Biochemist: The target is a mycothiol acetyltransferase from Comamonadaceae, and the binder is a nanobody.

Target sequence: MGRMSAAQIPAFQLRSRDGAAEESLVLAGIWRRAWIAANRNAAVIEPITHWLRRVQTEFVPPADVVLAEREGQVLAFMVLLARREYVAQLFVEPHLRNQGLGQALLDEASVRMPLGWKLHVATSNTAAQRFYERYGLVRGAVDRHPASGRERVAYHWYPASPPLQSRRIG

Starting nanobody: EVQLVESGGGLVQPGRSLTLSCAASGFTVSEILIGWYRQAPGKQRELVAAILGDVLIYADSVKGRFTISRDNAKNSIYLQMNSLRPEDTALYYCAAREFGLDGLLKYWGQGTQVTVSS

What site does the nanobody cover?

Structural biologist: The structures and binding effects are all predictions rather than measurements, and may be mistaken. The site is helical, with target A21, E22, L25, V26, G29 and R33 along one stretch and I48, T49, L52, R53 and Q56 along another. Numbering is sequential in each chain, with no antibody scheme.

The binder's L33, L47, L52, V55, I57 and F99 cover a largely nonpolar patch formed by target A21, L25, I48, T49 and L52. Target E22 makes salt bridges with binder R97 and K106 and a hydrogen bond with Y37. Binder D54 pairs with target R53, and the backbone of binder L56 hydrogen-bonds to target Q56.

Biochemist: What does D102T do, in CDR3?

Structural biologist: The modelled interface deteriorates sharply. D102 has no consistent contact with the target, yet with threonine there the nanobody cannot be placed reliably. The contacts don't explain this. The starting design stays as the parent, the best design so far and the base for further mutations.

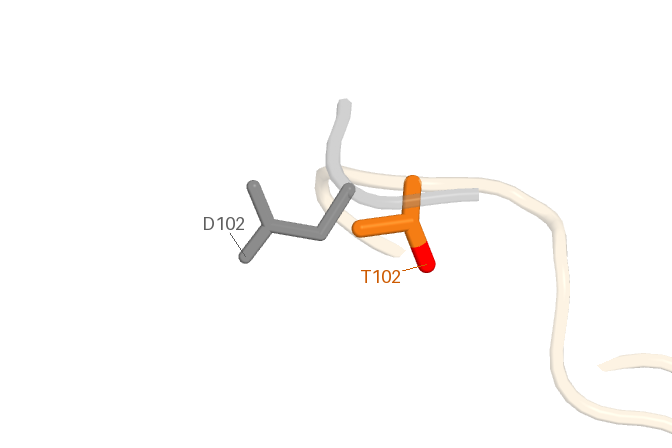
D102T overlaid on the parent's pose, with the old side chain gray, the new one orange and no target residue near enough to appear in blue. Dashes in these pictures mark polar contacts in a single prediction; the discussion ignores those that don't recur across predictions.

Biochemist: And G100T with L101E, in the same loop?

Structural biologist: This variant is expected to be a stronger binder, and becomes the parent. Neither old residue holds a steady contact, while T100 and E101 both graze target R33. Threonine may restrain the loop, and glutamate may suit the arginine's positive charge, but this variant can't separate their contributions.

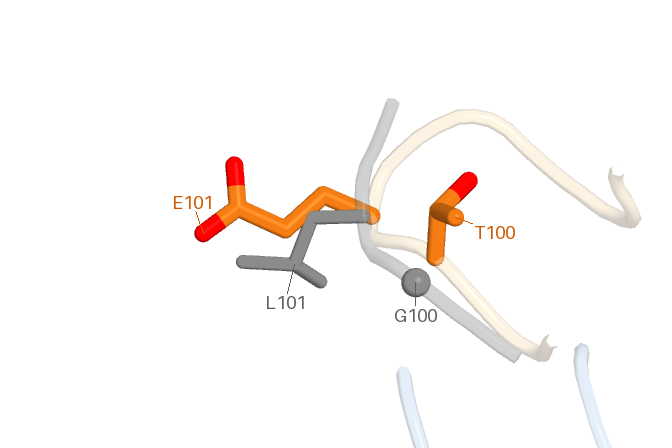
G100T and L101E, with no target residue close enough to draw.

Biochemist: How about L52F, in CDR2?

Structural biologist: It is expected to be a much weaker binder than the parent. Binder L52 rests against target T49, and with phenylalanine no convincing binding arrangement emerges. A rigid aromatic ring may be too bulky for that spot on the helix.

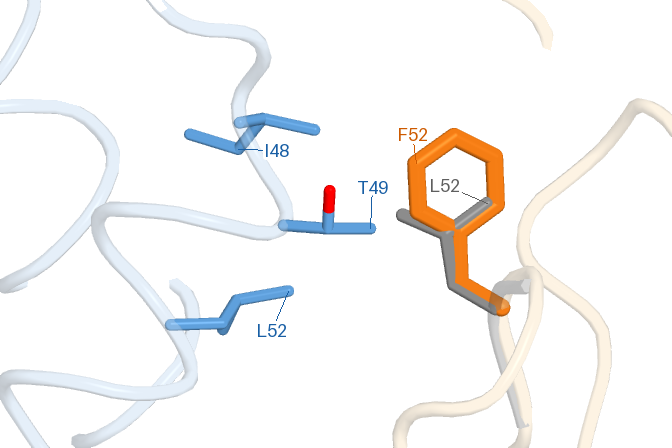
L52F superimposed on the parent's pose, beside target I48, T49 and L52.

Biochemist: What if L33F, in CDR1, is combined with L52N?

Structural biologist: The modelled interface deteriorates badly. The parent's L33 lies against target L25 and its L52 against target T49, whereas the variant's position is uncertain. Extra bulk at one contact or a polar amide at the other could spoil the fit, and both may contribute.

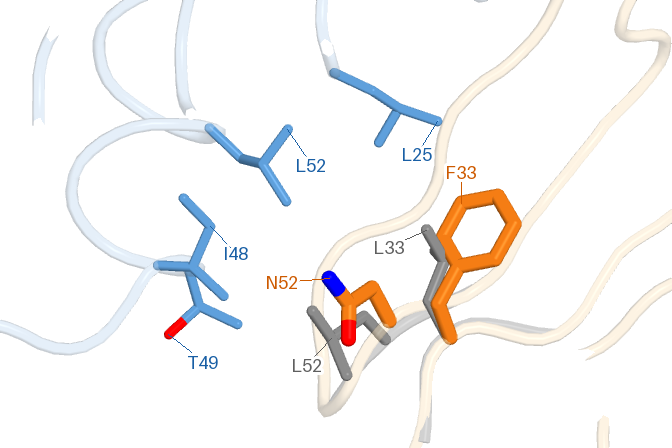
L33F and L52N on the parent's pose, with target L25, I48, T49 and L52.

Biochemist: What comes of I57L, in CDR2?

Structural biologist: A far weaker binder is expected. I57 nestles against target A21 and L25, and the leucine variant has no dependable pose. The two side chains are equal in size but branch at different carbons, so shape seems to matter here beyond hydrophobicity.

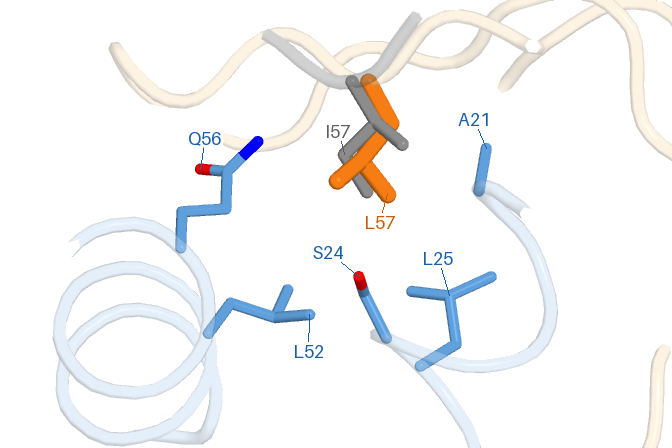
I57L with target A21, S24, L25, L52 and Q56.

Biochemist: And L52G?

Structural biologist: The modelled interface deteriorates severely. Glycine removes the side chain that meets target T49, and the prediction no longer settles on a complex. Lost packing and a more flexible CDR2 are both plausible causes.

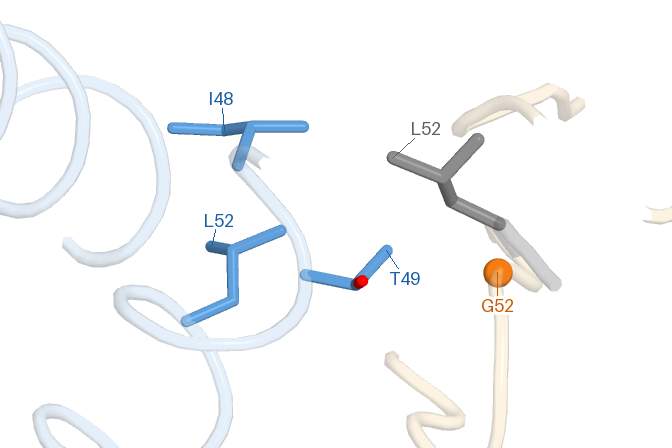
L52G next to target I48, T49 and L52.

Biochemist: How does R97Y fare, in CDR3?

Structural biologist: The modelled interface holds about level, so the parent keeps arginine. The salt bridge to target E22 goes, but the tyrosine leans on target L25, and binder Y37 gains packing against E22. These new contacts may make up for the lost charge pair.

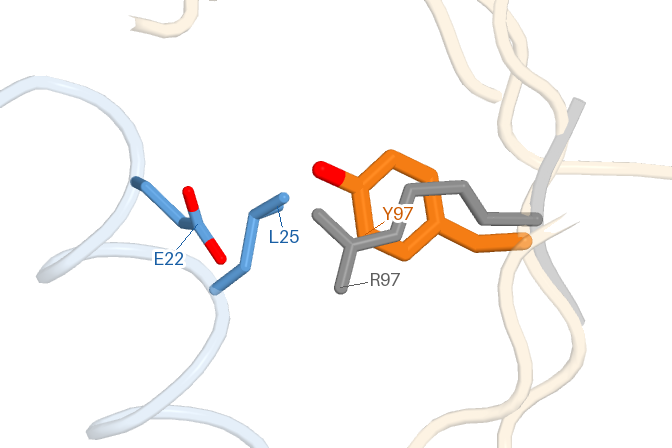
R97Y with target E22 and L25.

Biochemist: What about R97K together with F99G?

Structural biologist: That variant is expected to be a much weaker binder. In the parent, R97 pairs with target E22 and F99 spans target L25 and I48; after the mutations, the docking is unreliable. Losing a ring that touches both helical stretches could be costly, but the lysine could also be responsible.

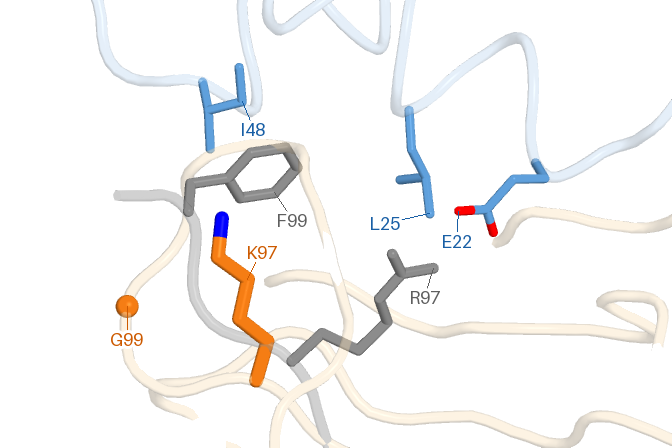
R97K and F99G overlaid on the parent's pose, near target E22, L25 and I48.

Biochemist: What does D102T do on the current parent, which carries T100 and E101?

Structural biologist: Here the modelled interface improves, and the mutation is carried forward. D102 has no stable contact, whereas T102 brushes target R33 and E93. Meanwhile binder I57 loses its packing on target L25. Such light new contacts hardly explain the gain. Since the same mutation is very damaging in the starting design, its effect apparently depends on its neighbours, perhaps through the shape of the loop.

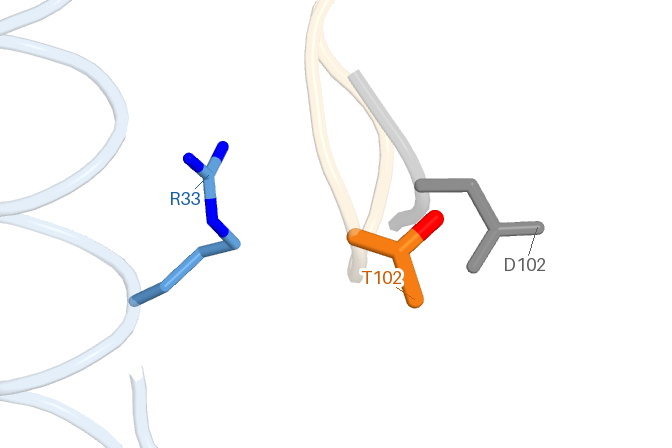
D102T beside target R33.

Biochemist: And L52K on that new parent?

Structural biologist: The modelled interface deteriorates greatly. Leucine's contact with target T49 gives way to a complex with no trustworthy arrangement. Lysine may bring a charge into a spot where it is poorly hydrated, close to a helix that already carries the positive target R53.

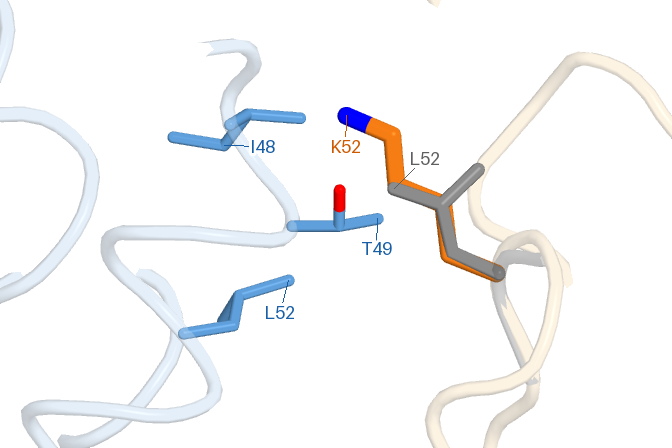
L52K placed on the parent's pose, with target I48, T49 and L52.

Biochemist: What happens with D54E, in CDR2?

Structural biologist: It is expected to be a far weaker binder. D54 makes a salt bridge with target R53, but E54 only skims that arginine. Binder I57 regains its packing on target L25, without rescuing the variant. The charge is unchanged, so the extra methylene probably puts the carboxylate out of position.

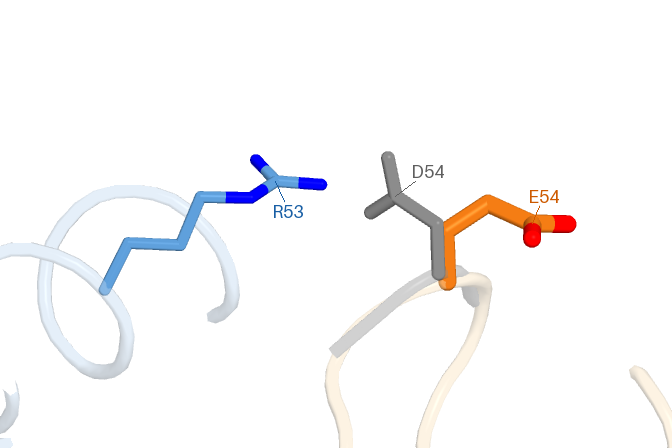
D54E with target R53.

Biochemist: How does L52N do alone?

Structural biologist: The modelled interface deteriorates steeply. With asparagine replacing the leucine against target T49, the nanobody finds no well-defined seat. The two residues are similar in size, which suggests that nonpolar character matters. L52N may be enough to explain the earlier result with L33F, whose own effect remains unknown.

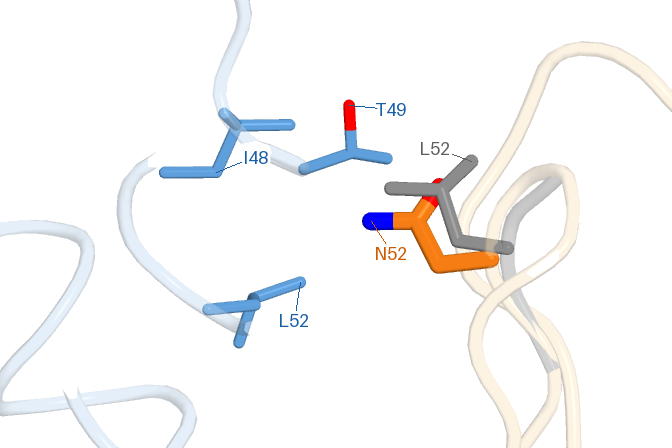
L52N superimposed on the parent's pose, near target I48, T49 and L52.

Biochemist: And R97K alone?

Structural biologist: A much weaker binder is expected. R97 bridges to target E22, and although lysine keeps the charge, the pose becomes doubtful. Tyrosine is tolerated here in an earlier parent, so charge alone can't be the explanation. Arginine and tyrosine both have broad, flat groups that may fill this space better than lysine does.

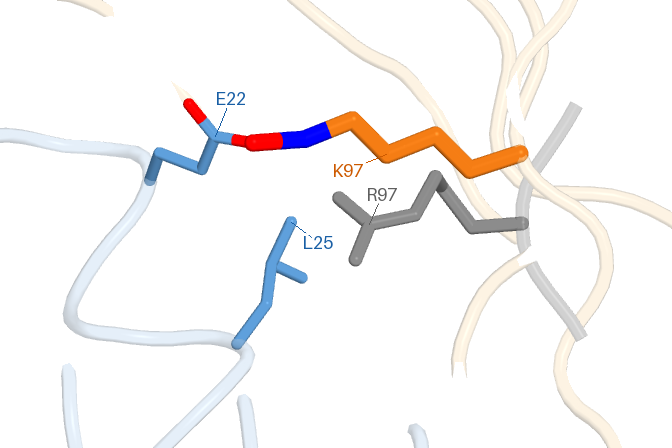
R97K beside target E22 and L25.

Biochemist: What is the effect of A59V, in CDR2?

Structural biologist: The modelled interface deteriorates by a wide margin. A59 only just reaches target A21, and the valine variant can't be docked with confidence. There may be no room for a branched side chain, either against the target or within the nanobody.

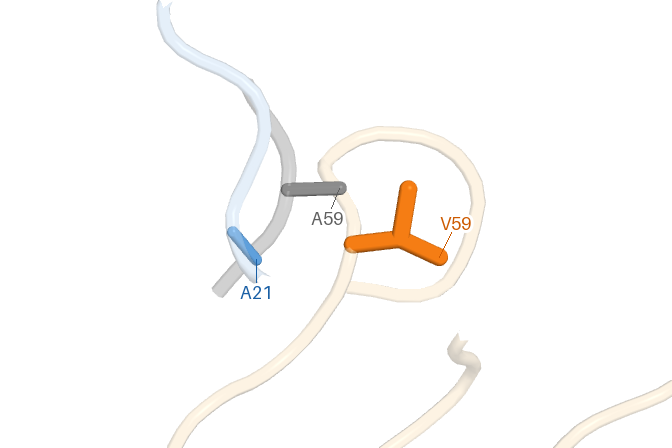
A59V with target A21.

Biochemist: What about I34M, in CDR1?

Structural biologist: The modelled interface improves, and this variant becomes the parent. Neither isoleucine nor methionine has a lasting contact with the target, so the contacts offer no explanation. This position usually faces the nanobody's core, where methionine might adjust how the binding loops are supported.

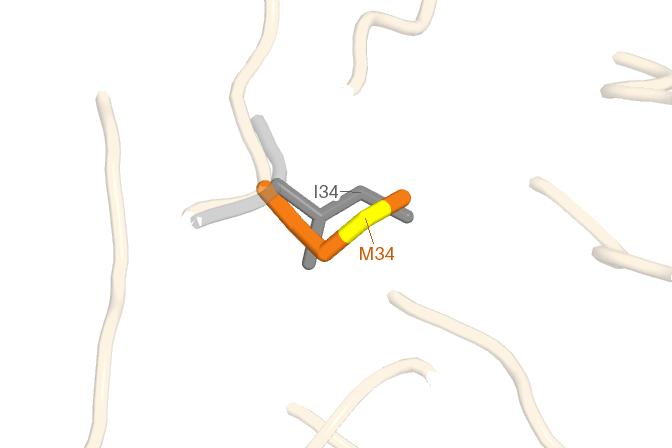
I34M, with no target residue near enough to show.

Biochemist: How does E101S compare?

Structural biologist: Predicted binding is about the same, and the parent stays. Serine touches target R33 lightly, just as glutamate does, which suggests that the negative charge contributes little.

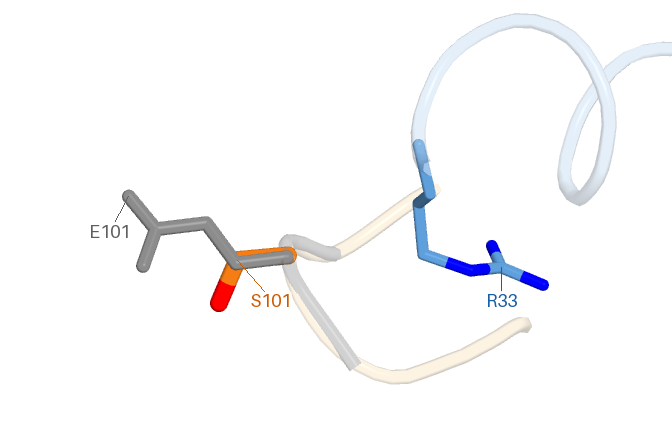
E101S next to target R33.

Biochemist: And E101L, which restores the starting residue?

Structural biologist: The modelled interface is essentially unchanged, so E101 is retained. Leucine keeps the glancing contact with target R33 and adds one with target I36. This hints that G100T matters more in the earlier pair, though the parent has since changed at other positions.

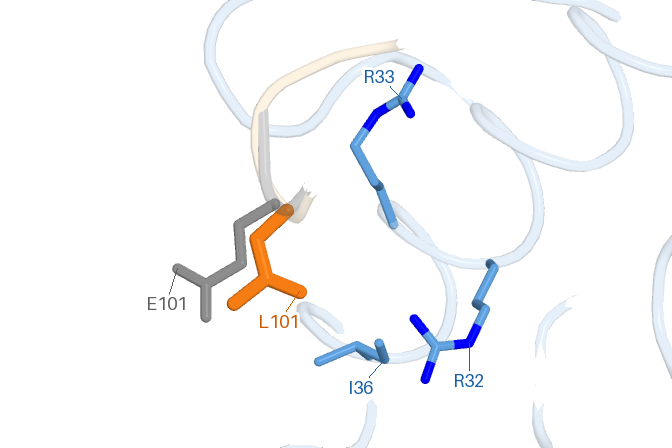
E101L with target R32, R33 and I36.

Biochemist: Which design comes out best overall?

Structural biologist: The one carrying I34M, G100T, L101E and D102T: EVQLVESGGGLVQPGRSLTLSCAASGFTVSEILMGWYRQAPGKQRELVAAILGDVLIYADSVKGRFTISRDNAKNSIYLQMNSLRPEDTALYYCAAREFTETGLLKYWGQGTQVTVSS

It is expected to be a much stronger binder than the start, and its interface is predicted with confidence. None of the mutated residues is a main contact, so they may act through their neighbours. Binder G103 now makes a backbone hydrogen bond to target R33, binder L104 lies against target L25, and binder F99 also reaches target G29.

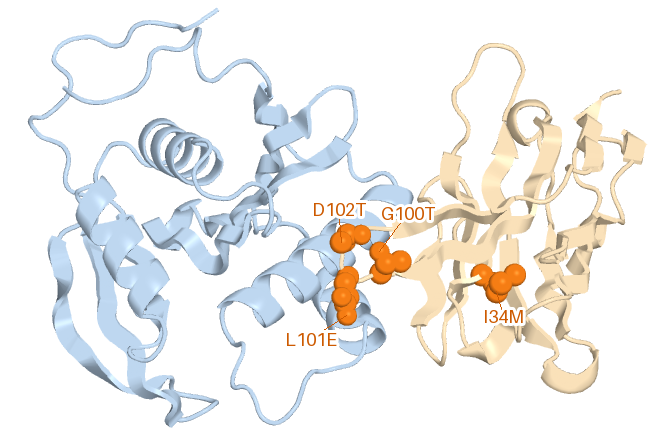
The whole final complex, with the target pale blue, the binder pale orange and side chains that differ from the start as orange spheres.

Biochemist: So what does this target want from a binder?

Structural biologist: The predictions favor a closely fitted hydrophobic surface. Binder L33, L47, F99 and L104 gather around target L25, while binder L52 and V55 cover target T49. Polar contacts complete it: binder R97 and Y37 to target E22, binder D54 to target R53, and backbone hydrogen bonds to target Q56 and R33.

In the binder, they favor leucine at 52 over aromatic, polar or charged replacements or glycine, along with the shorter acid at 54, isoleucine at 57 and a small alanine at 59. Position 97 accepts arginine or tyrosine, and 101 is permissive. Methionine is preferred at 34, and threonine at 102 in the loop that carries T100, though not in the starting loop. The thing to avoid is assuming that similar residues are interchangeable, since D54E, I57L, A59V and R97K are each predicted to weaken binding greatly.